# Changing a minibinder against a HicB-like antitoxin

How can one small protein cover a site where oily side chains sit among charges and exposed backbone groups? It has to bury the nonpolar surface while leaving polar atoms with water or a new partner. That is the problem posed by the helices, strands and loops of this target, the HicB-like antitoxin of toxin-antitoxin system domain-containing protein from Achromobacter.

The target sequence, possibly one domain of the protein: MQTAKWDFQIAQPERDGDEWRIGYTLISPIAGVPSESIAIDERFHSAHGAIAEATRLAQIHIADLNGEAPTFERPSDSEVPFDKDQRF

The starting binder, 92 residues long: GRRETYVFAFNADGSPRMKRPDAPAPARFLLARSPSRQNLLSFDNGMIVIFRDEDRDGRWTVTAWYADSDGRAEATIDADPDARPVRFTFAR

This is the structural model for those sequences.
């Protein structure tokens, strides 16, 4: 059984001097339609910021491809002690 | 240089969890979820962790590395709170 929904994966951020570059891959739900890697034109000041923006853009992109409103699961930016189990 | 250890497991509700033994400092993180295949964590200390269920069989691949490093640690873990946690150690 096929779900007809596009998905994404975030690429590993790459250093570019003092900056970072990133993209994401759109994962095709359809046999014979290839997955596609998308490069983001922006440069970022941290790998962390690169990932946050790539995630936002990827979520918008798959929502458009799936004909849905974007669902933003906002990244947590709370400071949580590492010395305890962390829920994701 | 020192070594840093990360321990990964799953909670009873199927969500992933992580801790760093002996590292009491707070850390900020981002969590990005794809609808079906990837939970990605990015910490402000440069650690990146990806949980993926590529085979959709409830066995997750956990990959962890520092963003500016080539070395990756990887293992599989059942999405089961009783499963043995995965432990990675990195040199800094």
């Amino acid at each position: 059984m096929q779900t007809a929904k596009w998905d994404f994966q975030i690429a590993q951020p790459e250093r570019d001097g003092d900056e970072w570059r990133i993209g994401y891959t759109l994962i095709s739900p359809i046999a014979g339609v290839p997955s596609e890697s998308i490069a983001i034109d922006e440069r970022f000041h941290s790998a962390h910021g690169a990932i946050a923006e790539a995630t936002r853009l990827a979520q918008i992109h798959i929502a458009d491809l799936n004909g849905e409103a974007p669902t933003f699961e906002r990244p947590s930016d709370s400071e949580v002690p590492f010395d305890k189990d962390q829920r994701f | 240089g020192r070594r840093e250890t990360y321990v990964f497991a799953f909670n009873a509700d199927g969500s992933p969890r992580m801790k760093r033994p002996d590292a009491p400092a707070p850390a900020r993180f981002l969590l990005a979820r794809s609808p079906s295949r990837q939970n990605l964590l990015s910490f402000d200390n440069g650690m990146i962790v990806i949980f993926r269920d590529e085979d959709r069989d409830g066995r997750w691949t956990v990959t962890a590395w520092y963003a500016d490093s080539d070395g990756r640690a990887e293992a599989t873990i059942d999405a089961d709170p009783d499963a043995r946690p995965v432990r990675f150690t990195f040199a800094r």

All complexes here are computed models, so both contacts and binding outcomes are predictions rather than measurements.

Initially, binder Leu30, Ala32, Leu40 and Ile48 lie against the target helix bearing His48, Ile51, Ala52 and Thr55, while binder loop 34–36 meets target Asp7 and Phe8. Each candidate changes binder residues in the reference, the best design so far, and is compared with it.

## Arg20→Ala/Pro35→Arg/Met47→Phe

Binder Arg20 grazes target Asp83, Pro35 rests on target Asp7, Phe8 and Ile62, and Met47 has no lasting contact. What follows from changing all three?

Predicted affinity increases greatly, and this candidate becomes the reference. Arg35 packs against target Lys5 and Asp7 and forms a salt bridge with Glu68. Ala20, in strand 2, touches target Phe82 and pairs backbones with Lys84. Nearby, binder Asp22 gains a salt bridge to Lys84, and binder Ala27 a backbone hydrogen bond to Phe82. Phe47 makes no steady contact. Charge pairing and backbone pairing probably both help, though no change is isolated.

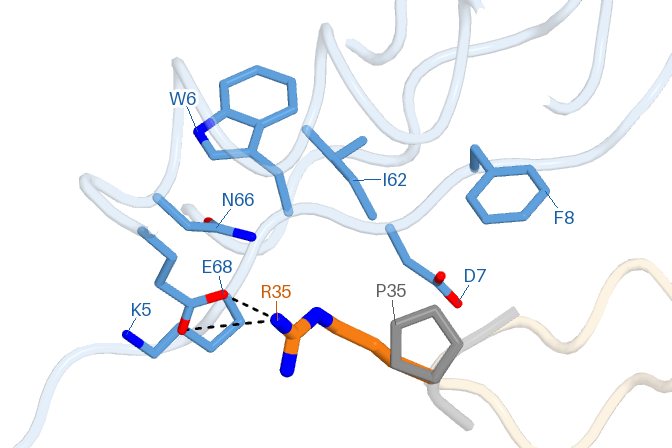
Pro35→Arg, with the old side chain gray, the new one orange, and target residues including Lys5, Asp7 and Glu68 blue. The close-ups each come from a single predicted structure, whose polar contacts are dashed; some don't hold up in repeat predictions, and the text doesn't count them.

## Leu30→Phe/Leu41→Ile

In strand 3, Leu30 contacts target His48 and Ala52; in strand 4, Leu41 contacts target Phe88. Do different nonpolar shapes suit these places?

The pair is predicted to strengthen binding and is carried forward. Phe30 keeps leucine's partners and adds target Ile51, Pro75 and Glu79, while Ile41 stays on Phe88. The broader ring plausibly fills the space beside the helix better, although Ile41 may contribute.

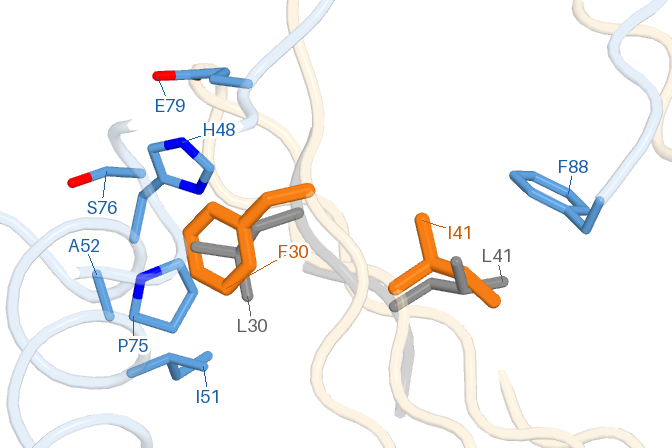
Leu30→Phe/Leu41→Ile among target His48, Ile51, Ala52, Pro75 and Phe88.

## Phe30→Trp/Gln38→Asp/Phe43→His

Phe30 sits between the target helix and Pro75, and Gln38 hydrogen-bonds to the backbone of target Ile10. Phe43 touches target Phe82 and bonds through its backbone to His48. How does this trio of changes fare?

It is computed to be strongly unfavorable, with no reliable placement of the binder. Tryptophan may be too bulky, aspartate too short or histidine too polar, but these explanations cannot be separated.

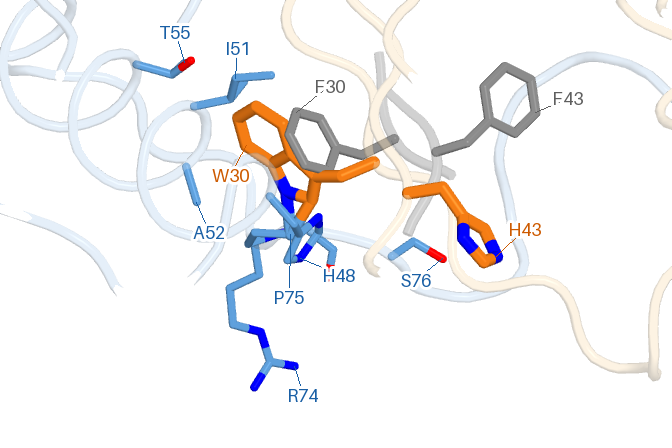
Phe30→Trp/Phe43→His with target His48, Ile51, Thr55 and Pro75.

## Ala27→Glu/Gln38→Asn/Ser42→Thr

Ala27 pairs backbones with target Phe82, Gln38 bonds to target Ile10, and Ser42 bonds to target His48 while touching Ile51. What do an added charge and two conservative changes do?

Predicted affinity decreases. Glu27 and Thr42 preserve their predecessors' bonds, but Asn38 lies against target Gln9 without bonding to Ile10. Binder Phe30 also trades His48 and Ile51 for target Thr55. The shorter amide may not reach, and threonine's methyl may displace the ring.

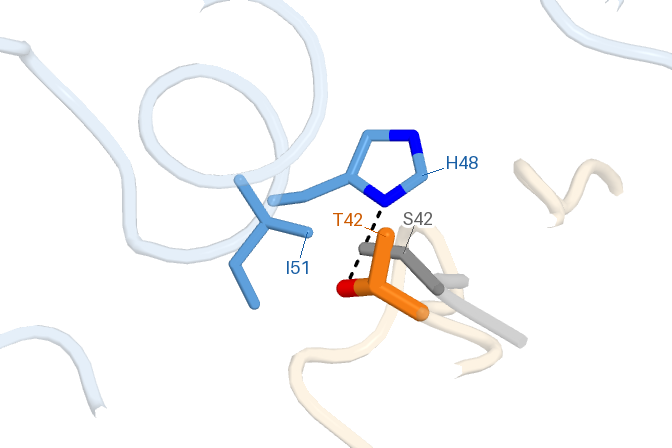
Ser42→Thr beside target His48 and Ile51.

## Leu40→Asn/Ile41→Val/Phe43→Met

These strand 4 residues lie against target Ile51, Phe88 and Phe82, respectively. Can an amide, a smaller branch and a flexible chain take their places?

The combination is predicted to weaken binding sharply, and no dependable complex emerges. Lost nonpolar packing is a reasonable explanation, particularly with a polar amide facing Ile51, but any of the three could be responsible.

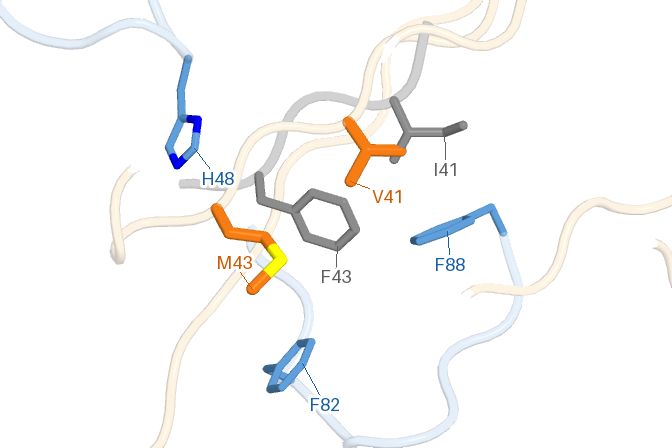
Ile41→Val/Phe43→Met with target His48, Phe82 and Phe88.

## Ser34→His

This small loop residue nestles against target Phe8. What happens when it becomes a ring?

Predicted affinity decreases greatly. His34 has no persistent contact, the binder shifts, and bonds from binder Ala27 and Arg28 to target Phe82 and Glu79 disappear. The position probably lacks room for histidine in the original arrangement.

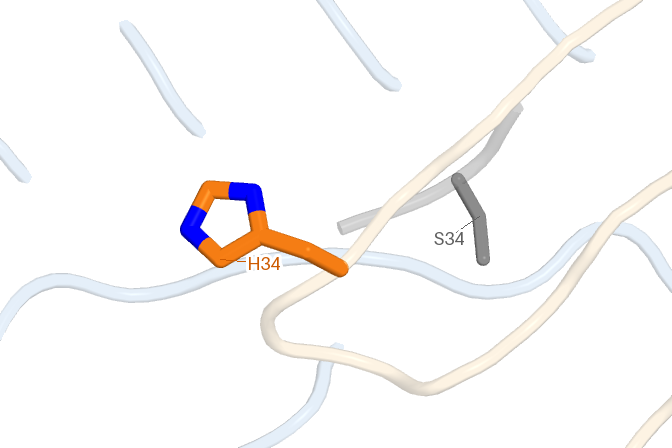
Ser34→His, with the earlier binder overlaid on the new pose and no target residue near enough to draw.

## Ser36→Lys

Ser36, in the same loop, hydrogen-bonds through its backbone to target Asp7. Does a positive side chain matter here?

Predicted affinity is essentially unchanged, so the reference stays. Lys36 keeps the backbone bond without forming a salt bridge, which may explain the tolerance. Distant contacts rearrange, with binder Ala27 pairing with target Val80 instead of Phe82.

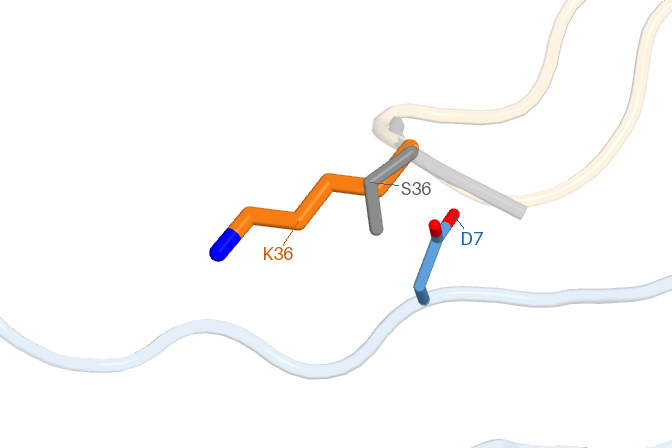
Ser36→Lys next to target Asp7.

## Asn11→Glu/Pro16→Thr/Phe43→Lys

Asn11 touches target Arg87, Pro16 packs and pairs backbones with target Phe88, and Phe43 meets target His48 and Phe82. How do charged and polar replacements fare?

They are computed to be highly unfavorable, leaving the binder's position uncertain. Glutamate could in principle pair with Arg87, but removing nonpolar surface beside two target phenylalanines may outweigh any such benefit.

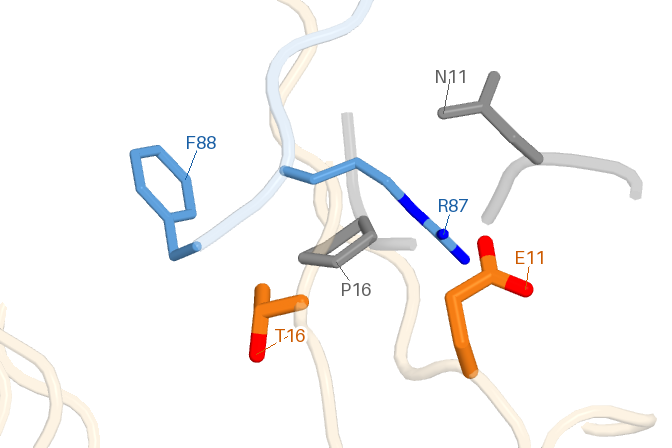
Asn11→Glu/Pro16→Thr with target Arg87 and Phe88.

## Ala20→Leu/Phe43→Val

Both residues contact target Phe82, and their backbones bond to target Lys84 and His48, respectively. Can one grow while the other shrinks?

A large decrease in predicted affinity follows. The binder moves, Leu20 only brushes Phe82, and Val43 scarcely reaches His48. Binder Pro16 also loses its bond to target Phe88. Since both replacements are nonpolar, shape appears to matter here.

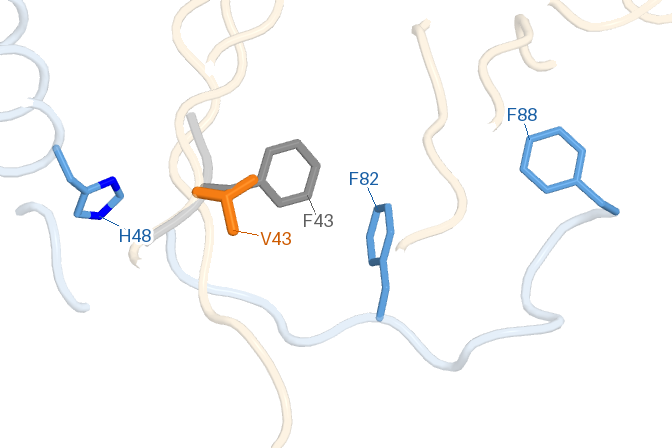
Phe43→Val with target His48, Phe82 and Phe88.

## Met18→Ser/Lys19→Asn/Ala20→Lys

Met18 contacts target Phe82 and Phe88 and pairs backbones with Gln86. Lys19 skims target Lys84 and Asp85, and Ala20 meets Phe82 and Lys84. What does rewriting this stretch of strand 2 do?

It is predicted to weaken binding severely, with no trustworthy pose. Serine cannot span two rings as methionine does, and lysine may crowd alanine's place; either could disrupt the backbone pairing.

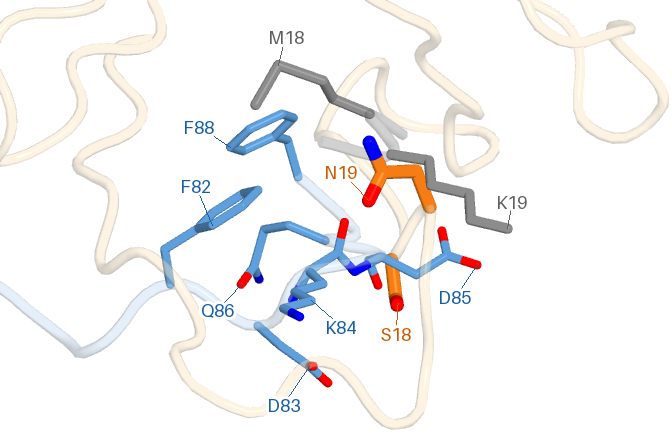
Met18→Ser/Lys19→Asn overlaid on the earlier pose, with target Phe82, Lys84, Gln86 and Phe88.

## Ser15→Asp

Ser15 hydrogen-bonds to target Arg87. How does a carboxylate compare with its hydroxyl?

This single change is computed to be very unfavorable. Asp15 finds no stable partner, the pose shifts, and binder Asn11 and Asp13 lose Arg87. Because Asp13 already supplies a salt bridge in the reference, a second acid nearby may bring repulsion instead of another ion pair.

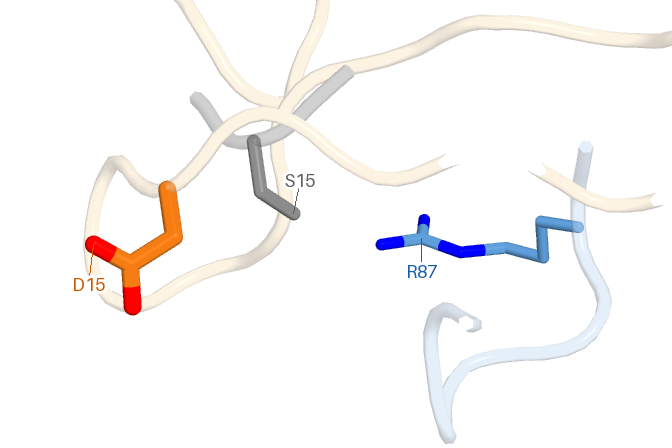
Ser15→Asp with target Arg87.

## Pro26→Ser/Gln38→Met/Asp44→Leu

Pro26 lightly touches target Phe82, and Gln38 bonds to target Ile10. Loop residue Asp44 rests on target His48, near the like charge of Glu79. What is the net effect of replacing them?

Predicted affinity decreases. Leu44 contacts His48 and Glu79 without the repulsion, but Ser26 has no steady partner and binder Phe30 loses His48. Met38 lies against target Gln9 and cannot supply glutamine's hydrogen bond. These losses may outweigh the electrostatic relief.

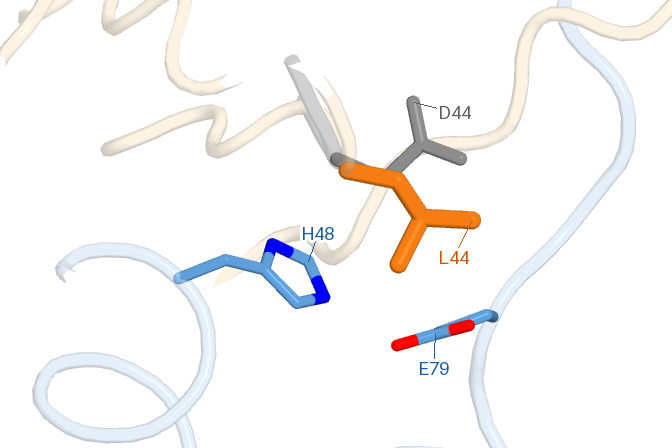
Asp44→Leu beside target His48 and Glu79.

## Pro21→Ile

Pro21 occupies a loop just after strand 2 and has no sustained target contact. Does its identity matter?

The change is predicted to strengthen binding and joins the reference. Ile21 makes no steady contact either, but binder Lys19 now touches target Asp85, and binder Trp65 touches target Gln12. Releasing proline's backbone constraint may let the neighboring strand settle, though the contacts do not establish a cause.

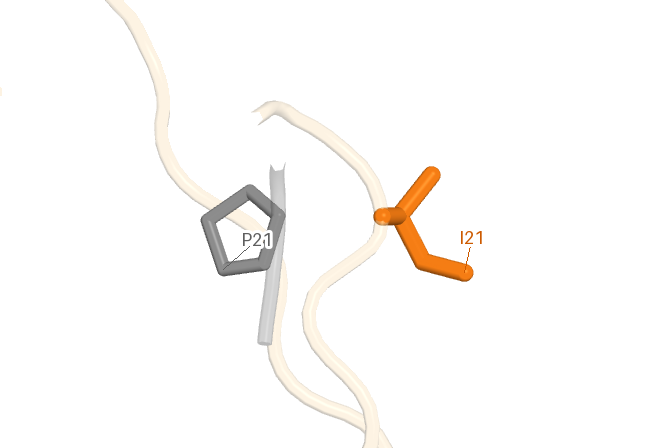
Pro21→Ile, with the earlier binder overlaid on the new pose and no target residue within drawing distance.

## Arg33→Lys/Ser36→Lys/Arg72→Lys

Arg33 bonds to the backbone of target Phe88, Ser36 to target Asp7 through both backbone and side chain, and Arg72 to target Gln12. What do three lysines bring?

Predicted affinity increases, and all three are kept. Lys33 only grazes target Phe8, Lys36 retains the backbone bond, and Lys72 still bonds to Gln12. Binder Arg35, Arg37 and Gln38 gain packing with target Ile62, Gln9 and Ile10, respectively, while binder Arg28 loses its salt bridge to Glu79. The loop may be better seated. Lys36 alone is neutral in an earlier reference, suggesting a role for the other changes or the combination.

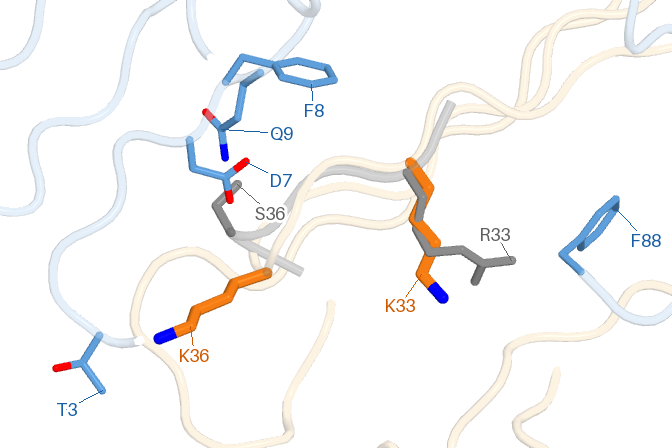
Arg33→Lys/Ser36→Lys with target Asp7, Phe8, Gln9 and Phe88.

## Phe43→Leu/Ala67→Leu

Phe43 meets target His48 and Phe82, while loop residue Ala67 touches target Trp20. How does leucine serve at both positions?

The pair is computed to be strongly unfavorable. Leu67 adds target Gln12 and Pro13, but Leu43 hardly contacts His48 and leaves Phe82. The binder shifts, losing backbone pairing with target Gln86 and Phe88. Either the missing ring or the added bulk could drive that movement.

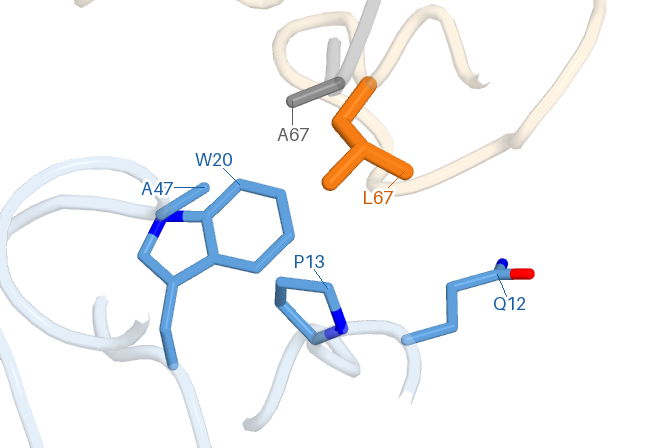
Ala67→Leu with target Gln12, Pro13, Trp20 and Ala47.

## Met18→Asn/Ala27→Ile

Met18 lies against target Phe82 and Phe88 and bonds to Gln86; Ala27 pairs backbones with Phe82. What if the first turns polar and the second branched?

Predicted affinity falls steeply, and the model settles on no convincing arrangement. Asparagine probably suits the aromatic neighbors poorly, although isoleucine could also distort its loop.

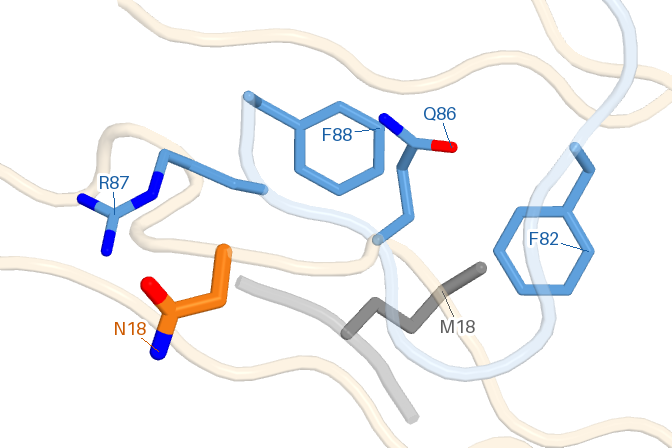
Met18→Asn overlaid on the earlier pose, with target Phe82, Gln86, Arg87 and Phe88.

## Arg28→Thr/Gln38→Glu/Lys72→Arg

Arg28 runs along target Glu79, Val80 and Pro81, bonding to Glu79's backbone. Gln38 touches target Gln9 and bonds to Ile10, and Lys72 bonds to target Gln12. How do the replacements compare?

Together they are predicted to weaken binding greatly. Thr28 loses steady contact, Glu38 bonds to Gln9 instead of Ile10, and Arg72 keeps Gln12. Threonine's short reach and the inability of charged glutamate to donate a hydrogen bond are plausible causes.

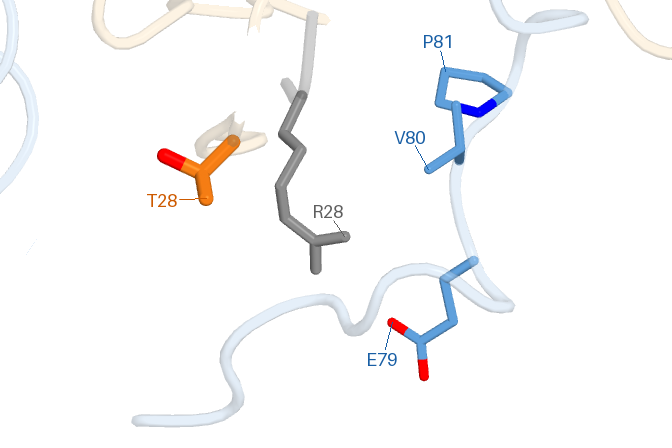
Arg28→Thr with target Glu79, Val80 and Pro81.

## The resulting design

The best design carries Arg20→Ala/Pro21→Ile/Leu30→Phe/Arg33→Lys/Pro35→Arg/Ser36→Lys/Leu41→Ile/Met47→Phe/Arg72→Lys, and its predicted affinity is far higher than that of the starting binder.

Its sequence: GRRETYVFAFNADGSPRMKAIDAPAPARFFLAKSRKRQNLISFDNGFIVIFRDEDRDGRWTVTAWYADSDGKAEATIDADPDARPVRFTFAR

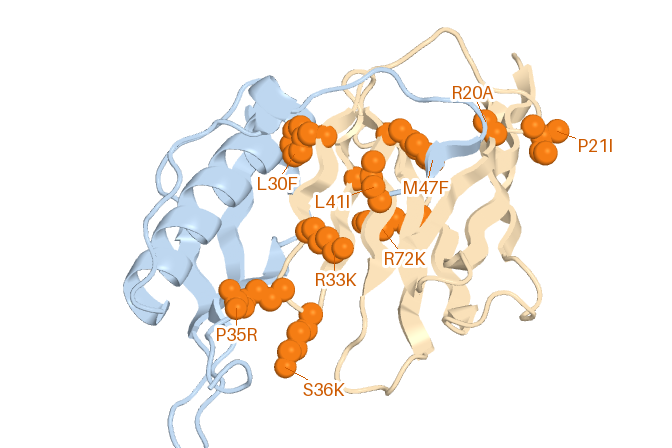
The whole final complex, with the target pale blue, the binder pale orange and side chains that differ from the start as orange spheres.

## What does this target want from a binder?

The predictions favor backbone pairing along target loop 80–88, supplied by binder positions 16, 18, 20, 27 and 29. They also favor nonpolar cover for target Phe82 and Phe88 from binder Met18, a small Ala20, Phe29, Ile41 and Phe43. Every candidate replacing Met18 or Phe43 has much lower predicted affinity, though each includes other changes.

Against the target helix, the favored binder sets an aromatic Phe30 beside aliphatic Leu40 and Ile48. Its polar groups have specific partners: Arg35 reaches target Glu68, Asp13 and a neutral Ser15 hold target Arg87, and the long Arg28 and Gln38 bond to the backbones of target Glu79 and Ile10.

Single changes argue against histidine at binder position 34 and aspartate at 15, while 36 tolerates lysine and 21 prefers isoleucine to proline. Grouped changes suggest avoiding polar replacements in the nonpolar patches, and any side chain at 38 that gives up glutamine's reach or hydrogen-bond donor.